The target was ferredoxin.

Target sequence: MIKYNILHYKEDCISCGACAAICPDFWEMDEEGMAHLKESHKVEDHWERQINSEDSRARNQEAAEACPVNIIKLQKID

Starting binder sequence: SNYMVRLMILLIRIMIRRIRELARRGDPRARRLVRRARRNRRAMIRRLEREGASERELERFRREWRRFEREVQ

Modelled complex:
Amino acid sequence: MIKYNILHYKEDCISCGACAAICPDFWEMDEEGMAHLKESHKVEDHWERQINSEDSRARNQEAAEACPVNIIKLQKID
Amino acid sequence: SNYMVRLMILLIRIMIRRIRELARRGDPRARRLVRRARRNRRAMIRRLEREGASERELERFRREWRRFEREVQ
């Protein structure tokens, strides 16, 4: 089973909207214009959400690669 | 692929604007964002190559990146 954790360093978002345009099922723009990872929770200085399918991994990889400041990370877990 | 190049150029312009705004306020995020962007340059080029960007299109990206470097110093 594939498991990944998505990390988002929201404070450093430049409000470009790329992730939400590419992957709207996971990403939205909040009322302050910052990107937000849907169904995530804050851990220290970033937001996290666990995913467990290759489809979700691939979609979020596209969003991560579009982020010009590279604040979306995918970490494989067990 | 033409779409991805146009998107990346737009993203570079947005980065410049945001970083300069933060720098004018003395916000430490300005320097952090410059470092993040620089580390990401190679990945952006690889993405354009995967999407089939031509050499002309890659040169458009490189030109815009040189603008980024001038504007955020």

All structures and outcomes described here were predicted computationally, and none was verified by experiment.

## Mutant 1: Leu33→Glu and Arg36→Leu

Two swaps were made in the binder's second helix. Leu33 had rested against the target's Asp12, Ile14 and Val69, while Arg36 had formed a salt bridge with Asp12 and touched Val69 and Ile71, near the like-charged Lys73. The pair was predicted to be severely damaging, and the starting design remained the reference. No reliable binding arrangement emerged, possibly because Glu33 brought negative charge to a largely nonpolar patch beside Asp12, although the swaps were not separated.

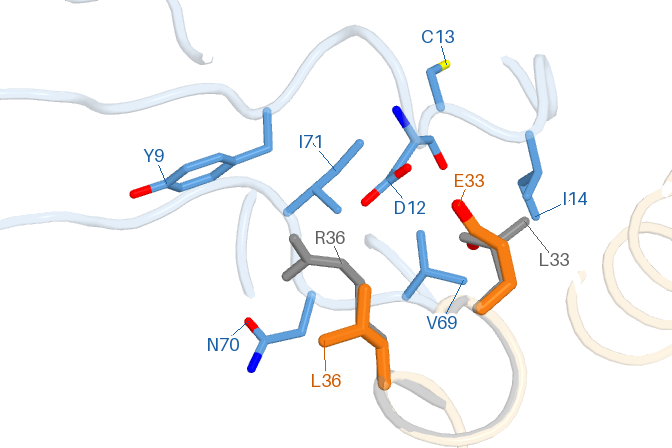
Leu33→Glu and Arg36→Leu superimposed on the reference pose near target Asp12, Ile14, Val69 and Ile71, with old side chains gray, new ones orange and target residues blue. Only one of the repeated predictions is pictured each time, with dashes for its possible hydrogen bonds; a bond that most other predictions lack is treated as absent in the text.

## Mutant 2: Leu11→Ala and Arg41→Glu

Leu11, in the binder's first helix, had touched the target's Cys16 and Pro68, whereas Arg41, in the second, had no lasting partner. Predicted binding was improved, and this mutant became the reference. Ala11 kept both contacts, and Glu41 stayed unengaged. Binder Met4 gained contact with target Ile22, and binder Leu7 with Ala18 and Ile22, while binder Arg29 lost its hydrogen bond to the target's Glu11 backbone. The smaller alanine may have let the helix settle closer, but neither swap could be credited alone.

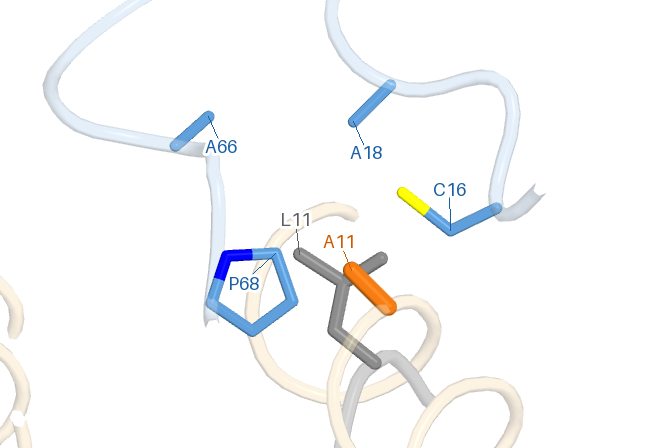
Leu11→Ala beside target Cys16, Ala18, Ala66 and Pro68.

## Mutant 3: Leu7→Lys and Arg29→Leu

Binder Leu7 had lain against the target's Ala18, Ala21 and Ile22, and Arg29, in the second helix, had only grazed target Glu11. Replacing both was expected to reduce affinity sharply, so neither swap was kept. The binder could no longer be placed with confidence. A charged lysine would plausibly suit that nonpolar patch poorly, though losing Arg29 may also have mattered.

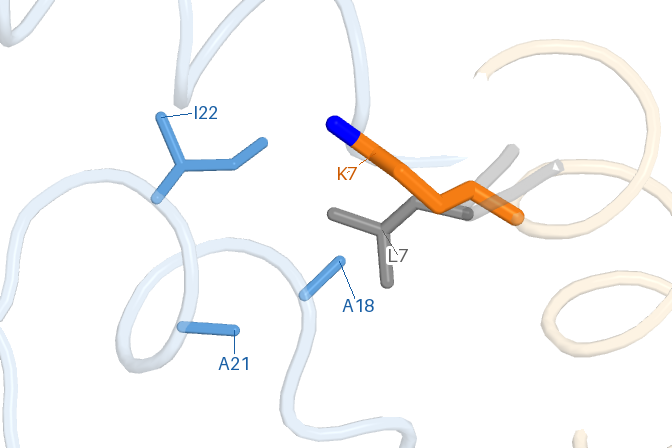
Leu7→Lys superimposed on the reference pose near target Ala18, Ala21 and Ile22.

## Mutant 4: Leu7→Phe and Met15→Leu

In the first helix, Leu7 had covered the same patch, and Met15 had reached the target's Ile14, Pro68 and Val69. Predicted binding was reduced, and the reference stood. Phe7 made no persistent contact, Leu15 retained only target Ile14, and binder Met4 lost Ile22. Since both replacements were hydrophobic, the likely problem was shape, whether the bulky ring, the shorter branched leucine or both.

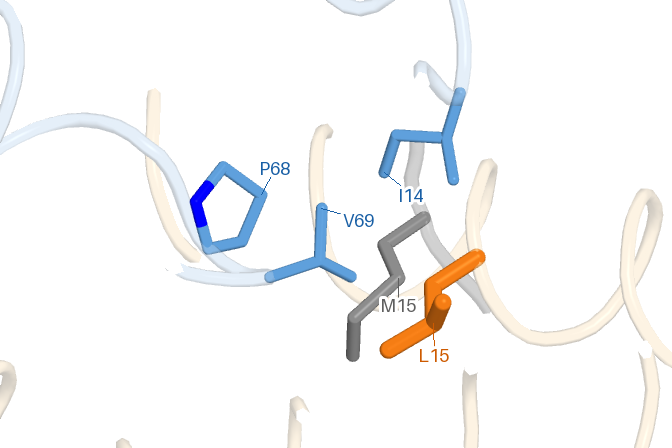
Met15→Leu beside target Ile14, Pro68 and Val69.

## Mutant 5: Arg29→Leu and Arg32→His

In the second helix, Arg29 had brushed the target's Glu11, and Arg32 had leaned on Asp12 and formed a salt bridge with it. The combination was predicted to be highly damaging and was dropped. The complex had no dependable geometry, perhaps because two positive charges had been removed from beside an acidic loop.

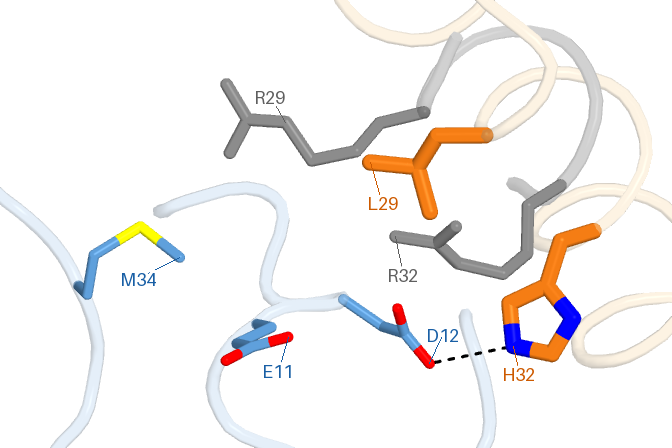
Arg29→Leu and Arg32→His with target Glu11, Asp12 and Met34.

## Mutant 6: Arg47→Lys

Further along the second helix, Arg47 had lain against the target's Glu65 in a salt bridge. The swap was expected to enhance affinity and was carried into the new reference. Lys47 preserved those interactions and added a salt bridge to target Glu62. Its compact charged group may have fitted better between the two glutamates, which sit about a helical turn apart.

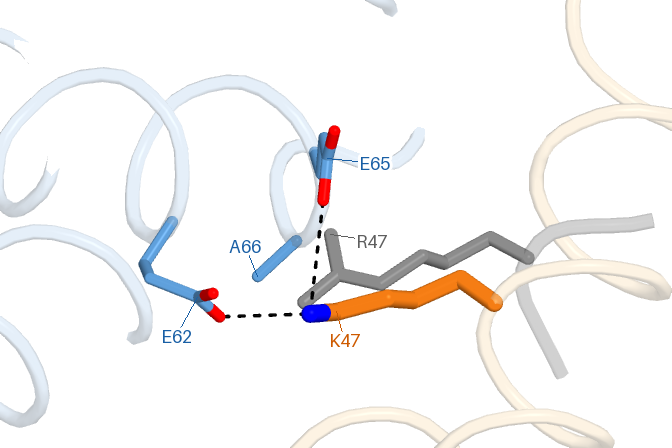
Arg47→Lys beside target Glu62, Glu65 and Ala66.

## Mutant 7: Ile14→Met

The binder's own Ile14, in the first helix, had contacted target Cys16. With methionine there, predicted binding was greatly reduced, and the reference was retained. Met14 only skimmed Cys16 and the binder shifted, separating its Leu7, Met15 and Arg32 from their packing partners on the target, Ala21, Pro68 and Asp12 respectively. The more rigid isoleucine may have helped hold this version of the binder in register.

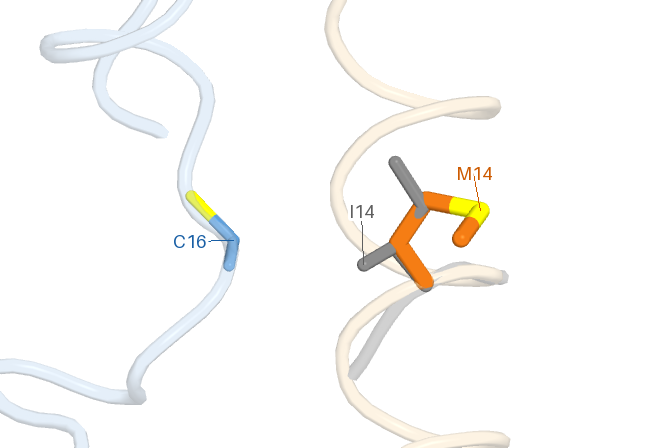
Ile14→Met near target Cys16, with the earlier binder superimposed on the new pose.

## Mutant 8: Arg32→Tyr and Lys47→Ser

Binder Arg32 had formed salt bridges with the target's Glu11 and Asp12, and binder Lys47 with Glu62 and Glu65. These swaps were expected to reduce affinity substantially and were discarded. No well-defined complex was obtained. Neutral side chains cannot form salt bridges, so attraction to both acidic regions had probably weakened.

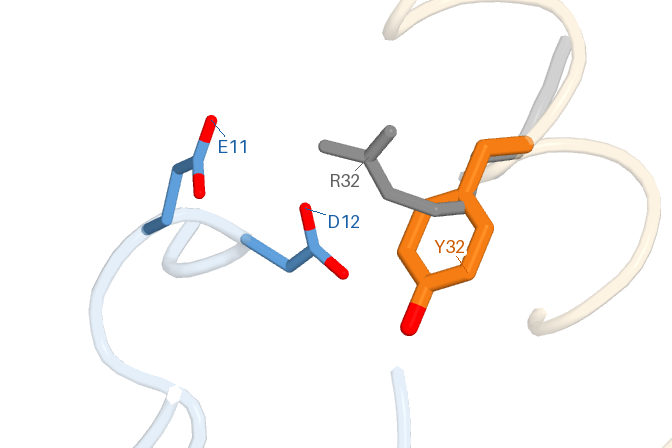
Arg32→Tyr superimposed on the reference pose near target Glu11 and Asp12.

## Mutant 9: Tyr3→Arg

Near the start of the first helix, Tyr3 had made only glancing contact with target Ala21. The swap was predicted to be severely damaging, leaving the reference in place. Arg3 touched Ala21 just as lightly. Elsewhere, binder Ile14 met target Ile14, binder Arg36 approached the like-charged target Lys73, and binder Asn40 lost its hydrogen bond to the Pro68 backbone. The contacts at position 3 itself did not explain the result.

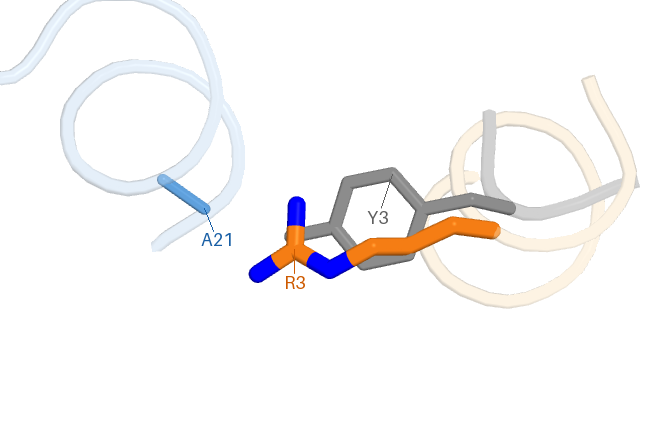
Tyr3→Arg beside target Ala21.

## Mutant 10: Asn40→Val

Asn40, midway along the second helix, had hydrogen-bonded to the backbone of the target's Cys67 and Pro68 and touched Asn70. Predicted binding was sharply reduced, and asparagine was kept. The mutant found no convincing position on the target, presumably because valine's side chain cannot donate hydrogen bonds to that loop.

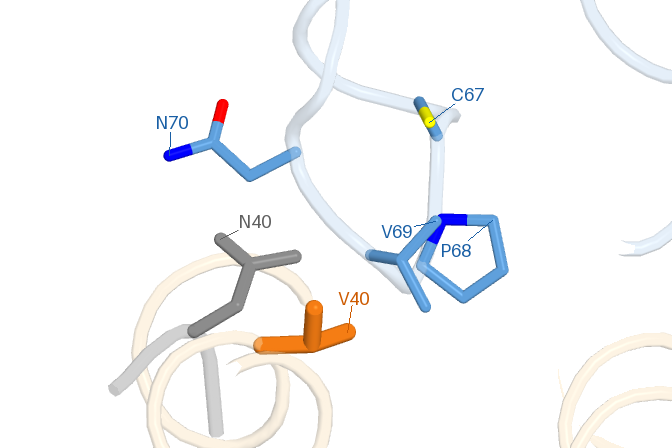
Asn40→Val superimposed on the reference pose near target Cys67, Pro68, Val69 and Asn70.

## Mutant 11: Glu51→His

Glu51, late in the second helix, had sat near another negative charge, the target's Glu62. Histidine was predicted to be tolerated without clear benefit, so the reference did not change. His51 hydrogen-bonded to target Glu65, but binder Asn40 lost its bond to Pro68. The gain and the loss may have offset each other.

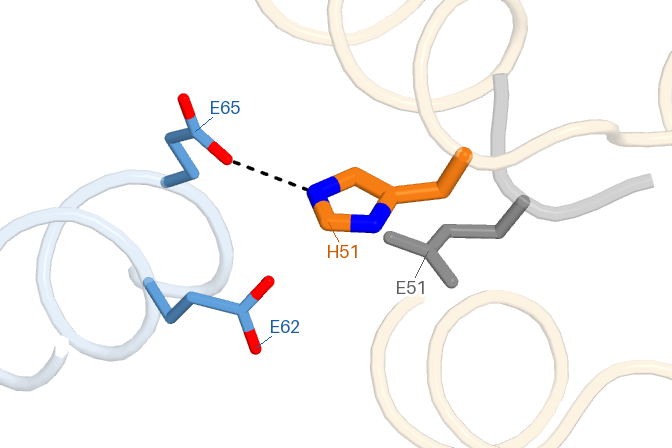
Glu51→His beside target Glu62 and Glu65.

## Mutant 12: Arg32→His

Binder Arg32, which had paired with the target's Glu11 and Asp12, was now replaced on its own. The swap was expected to reduce affinity greatly and was not adopted. His32 offered a hydrogen bond to Asp12 but no salt bridge. As histidine is shorter and mostly uncharged, this suggested a need for reach and positive charge, consistent with mutants 5 and 8.

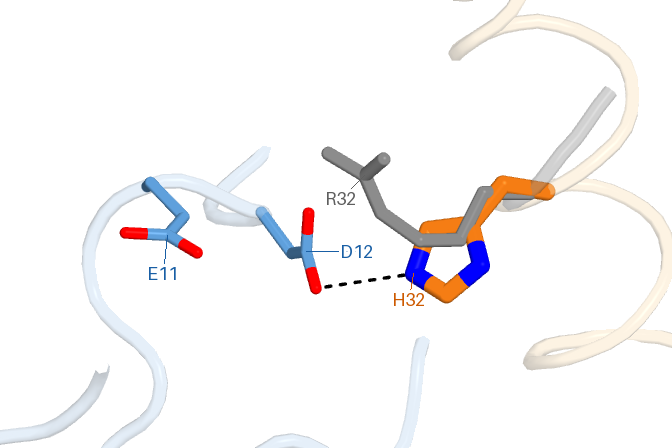
Arg32→His beside target Glu11 and Asp12.

## Mutant 13: Ile14→Met and Arg36→Leu

Binder Ile14 had touched target Cys16, while binder Arg36 had lain across Asp12, Val69 and Ile71, forming a salt bridge with Asp12. Together the swaps were predicted to be advantageous, and both entered the reference. Met14 rested on Cys16, and Leu36 on Asp12 and Val69. Binder Met15 lost Val69, and binder Arg32 no longer packed against Asp12, though their salt bridge survived.

Because Met14 alone had been strongly unfavorable in the same reference, Leu36 made the difference in its presence, perhaps by seating a nonpolar side chain against Val69. Leu36 was never tested alone, however, and the contacts did not fully explain why the combination worked.

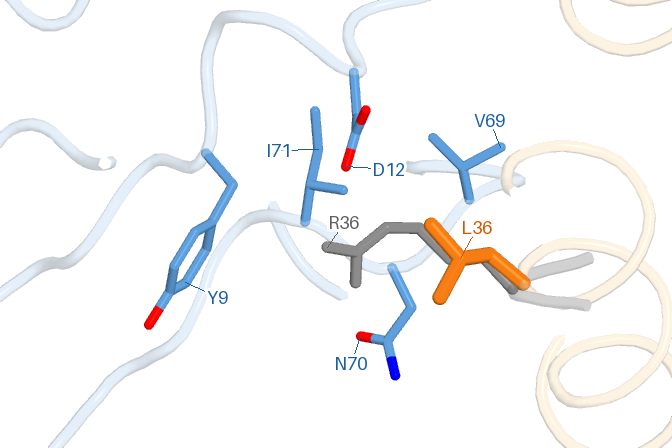
Arg36→Leu among target Tyr9, Asp12, Val69, Asn70 and Ile71.

## Mutant 14: Arg29→Tyr and Met44→Trp

In the second helix of this reference, Arg29 had hydrogen-bonded to the target's Glu11 backbone, and Met44 had contacted Pro68. Predicted binding was drastically reduced, and both swaps were set aside. The binder's placement became uncertain. Tryptophan may have crowded the Pro68 loop, or tyrosine may have failed to replace the arginine beside Glu11.

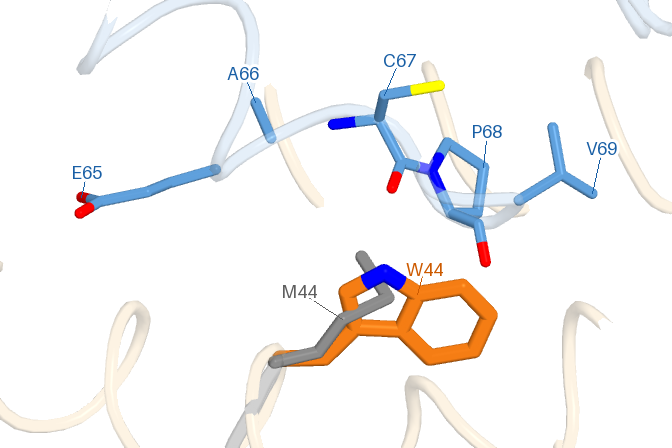
Met44→Trp superimposed on the reference pose near target residues Glu65 to Val69.

## Mutant 15: Leu7→Ile and Leu10→Arg

In the first helix, Leu7 had touched the target's Ala21 and Ile22, while Leu10 had no consistent contact. Predicted binding was essentially unchanged, and the reference stayed. Ile7 met Ala18 and Ile22, and binder Arg10 and Tyr3 hydrogen-bonded to the target backbone at Cys16 and Ala21 respectively. Isoleucine apparently preserved the nonpolar fit, while the new bonds may have done little more than replace bonds to water.

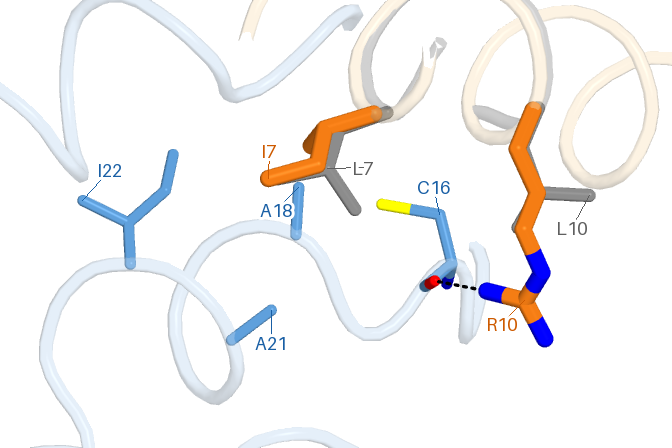
Leu7→Ile and Leu10→Arg beside target Cys16, Ala18, Ala21 and Ile22.

## Mutant 16: Ala23→Leu and Lys47→Arg

Ala23, in the first helix, had not steadily engaged the target, whereas binder Lys47 had bridged Glu62 and Glu65. The pair was predicted to be highly damaging and was not retained. Arg47 nevertheless kept both salt bridges and added a hydrogen bond to the Glu62 backbone. Binder Leu7, Met15 and Arg32 regained packing against target Ala18, Val69 and Asp12 respectively, while binder Leu33 lost Val69. These contacts did not account for the decline. Undoing the swap from mutant 6 may have contributed, as may added bulk at position 23.

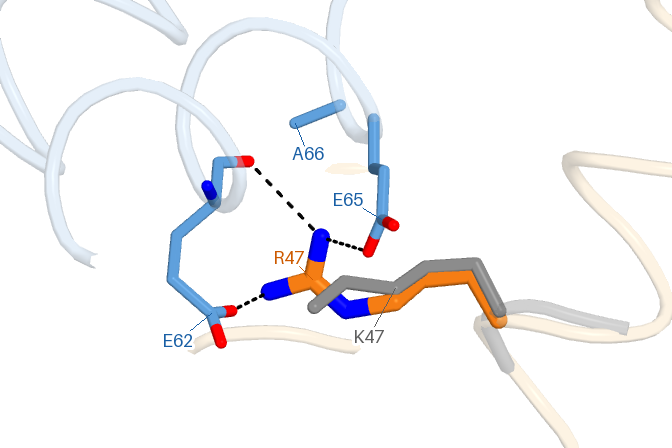
Lys47→Arg beside target Glu62, Glu65 and Ala66.

## The final design

The best design was mutant 13, which carried Leu11→Ala, Ile14→Met, Arg36→Leu, Arg41→Glu and Arg47→Lys. Its predicted binding was greatly improved over the start, and its interface was modelled with confidence.

Final binder sequence: SNYMVRLMILAIRMMIRRIRELARRGDPRARRLVRLARRNERAMIRKLEREGASERELERFRREWRRFEREVQ

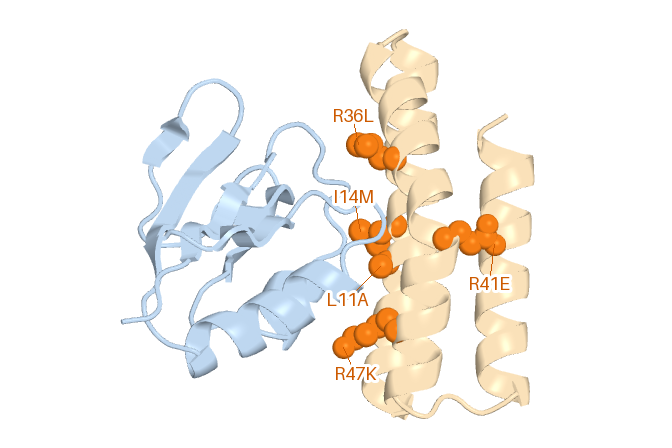
The final complex, with the target pale blue, the binder pale orange and side chains that differ from the start as orange spheres.

The predictions favored a closely fitted nonpolar center flanked by positive charge. On the binder's first helix, Met4 and an aliphatic residue at position 7 covered the target's Ile22 patch, while a small Ala11, together with Met14, Met15 and Arg18, covered target Ile14, Cys16 and Pro68. On the second, Leu33, Leu36 and Met44 lined the target's Pro68 and Val69, and Asn40 supplied an amide for that loop's backbone. At the flanks, the models favored Arg29 and Arg32 facing target Glu11 and Asp12, and lysine over arginine at position 47 facing Glu62 and Glu65, with binder Arg50 also pairing with Glu65.

The predictions argued against giving up Arg32 or Asn40, placing arginine at position 3, or using Met14 without Leu36. Less certainly, because the evidence came from paired swaps, they also disfavored charge at positions 7 and 33 and large aromatic rings at positions 7 and 44.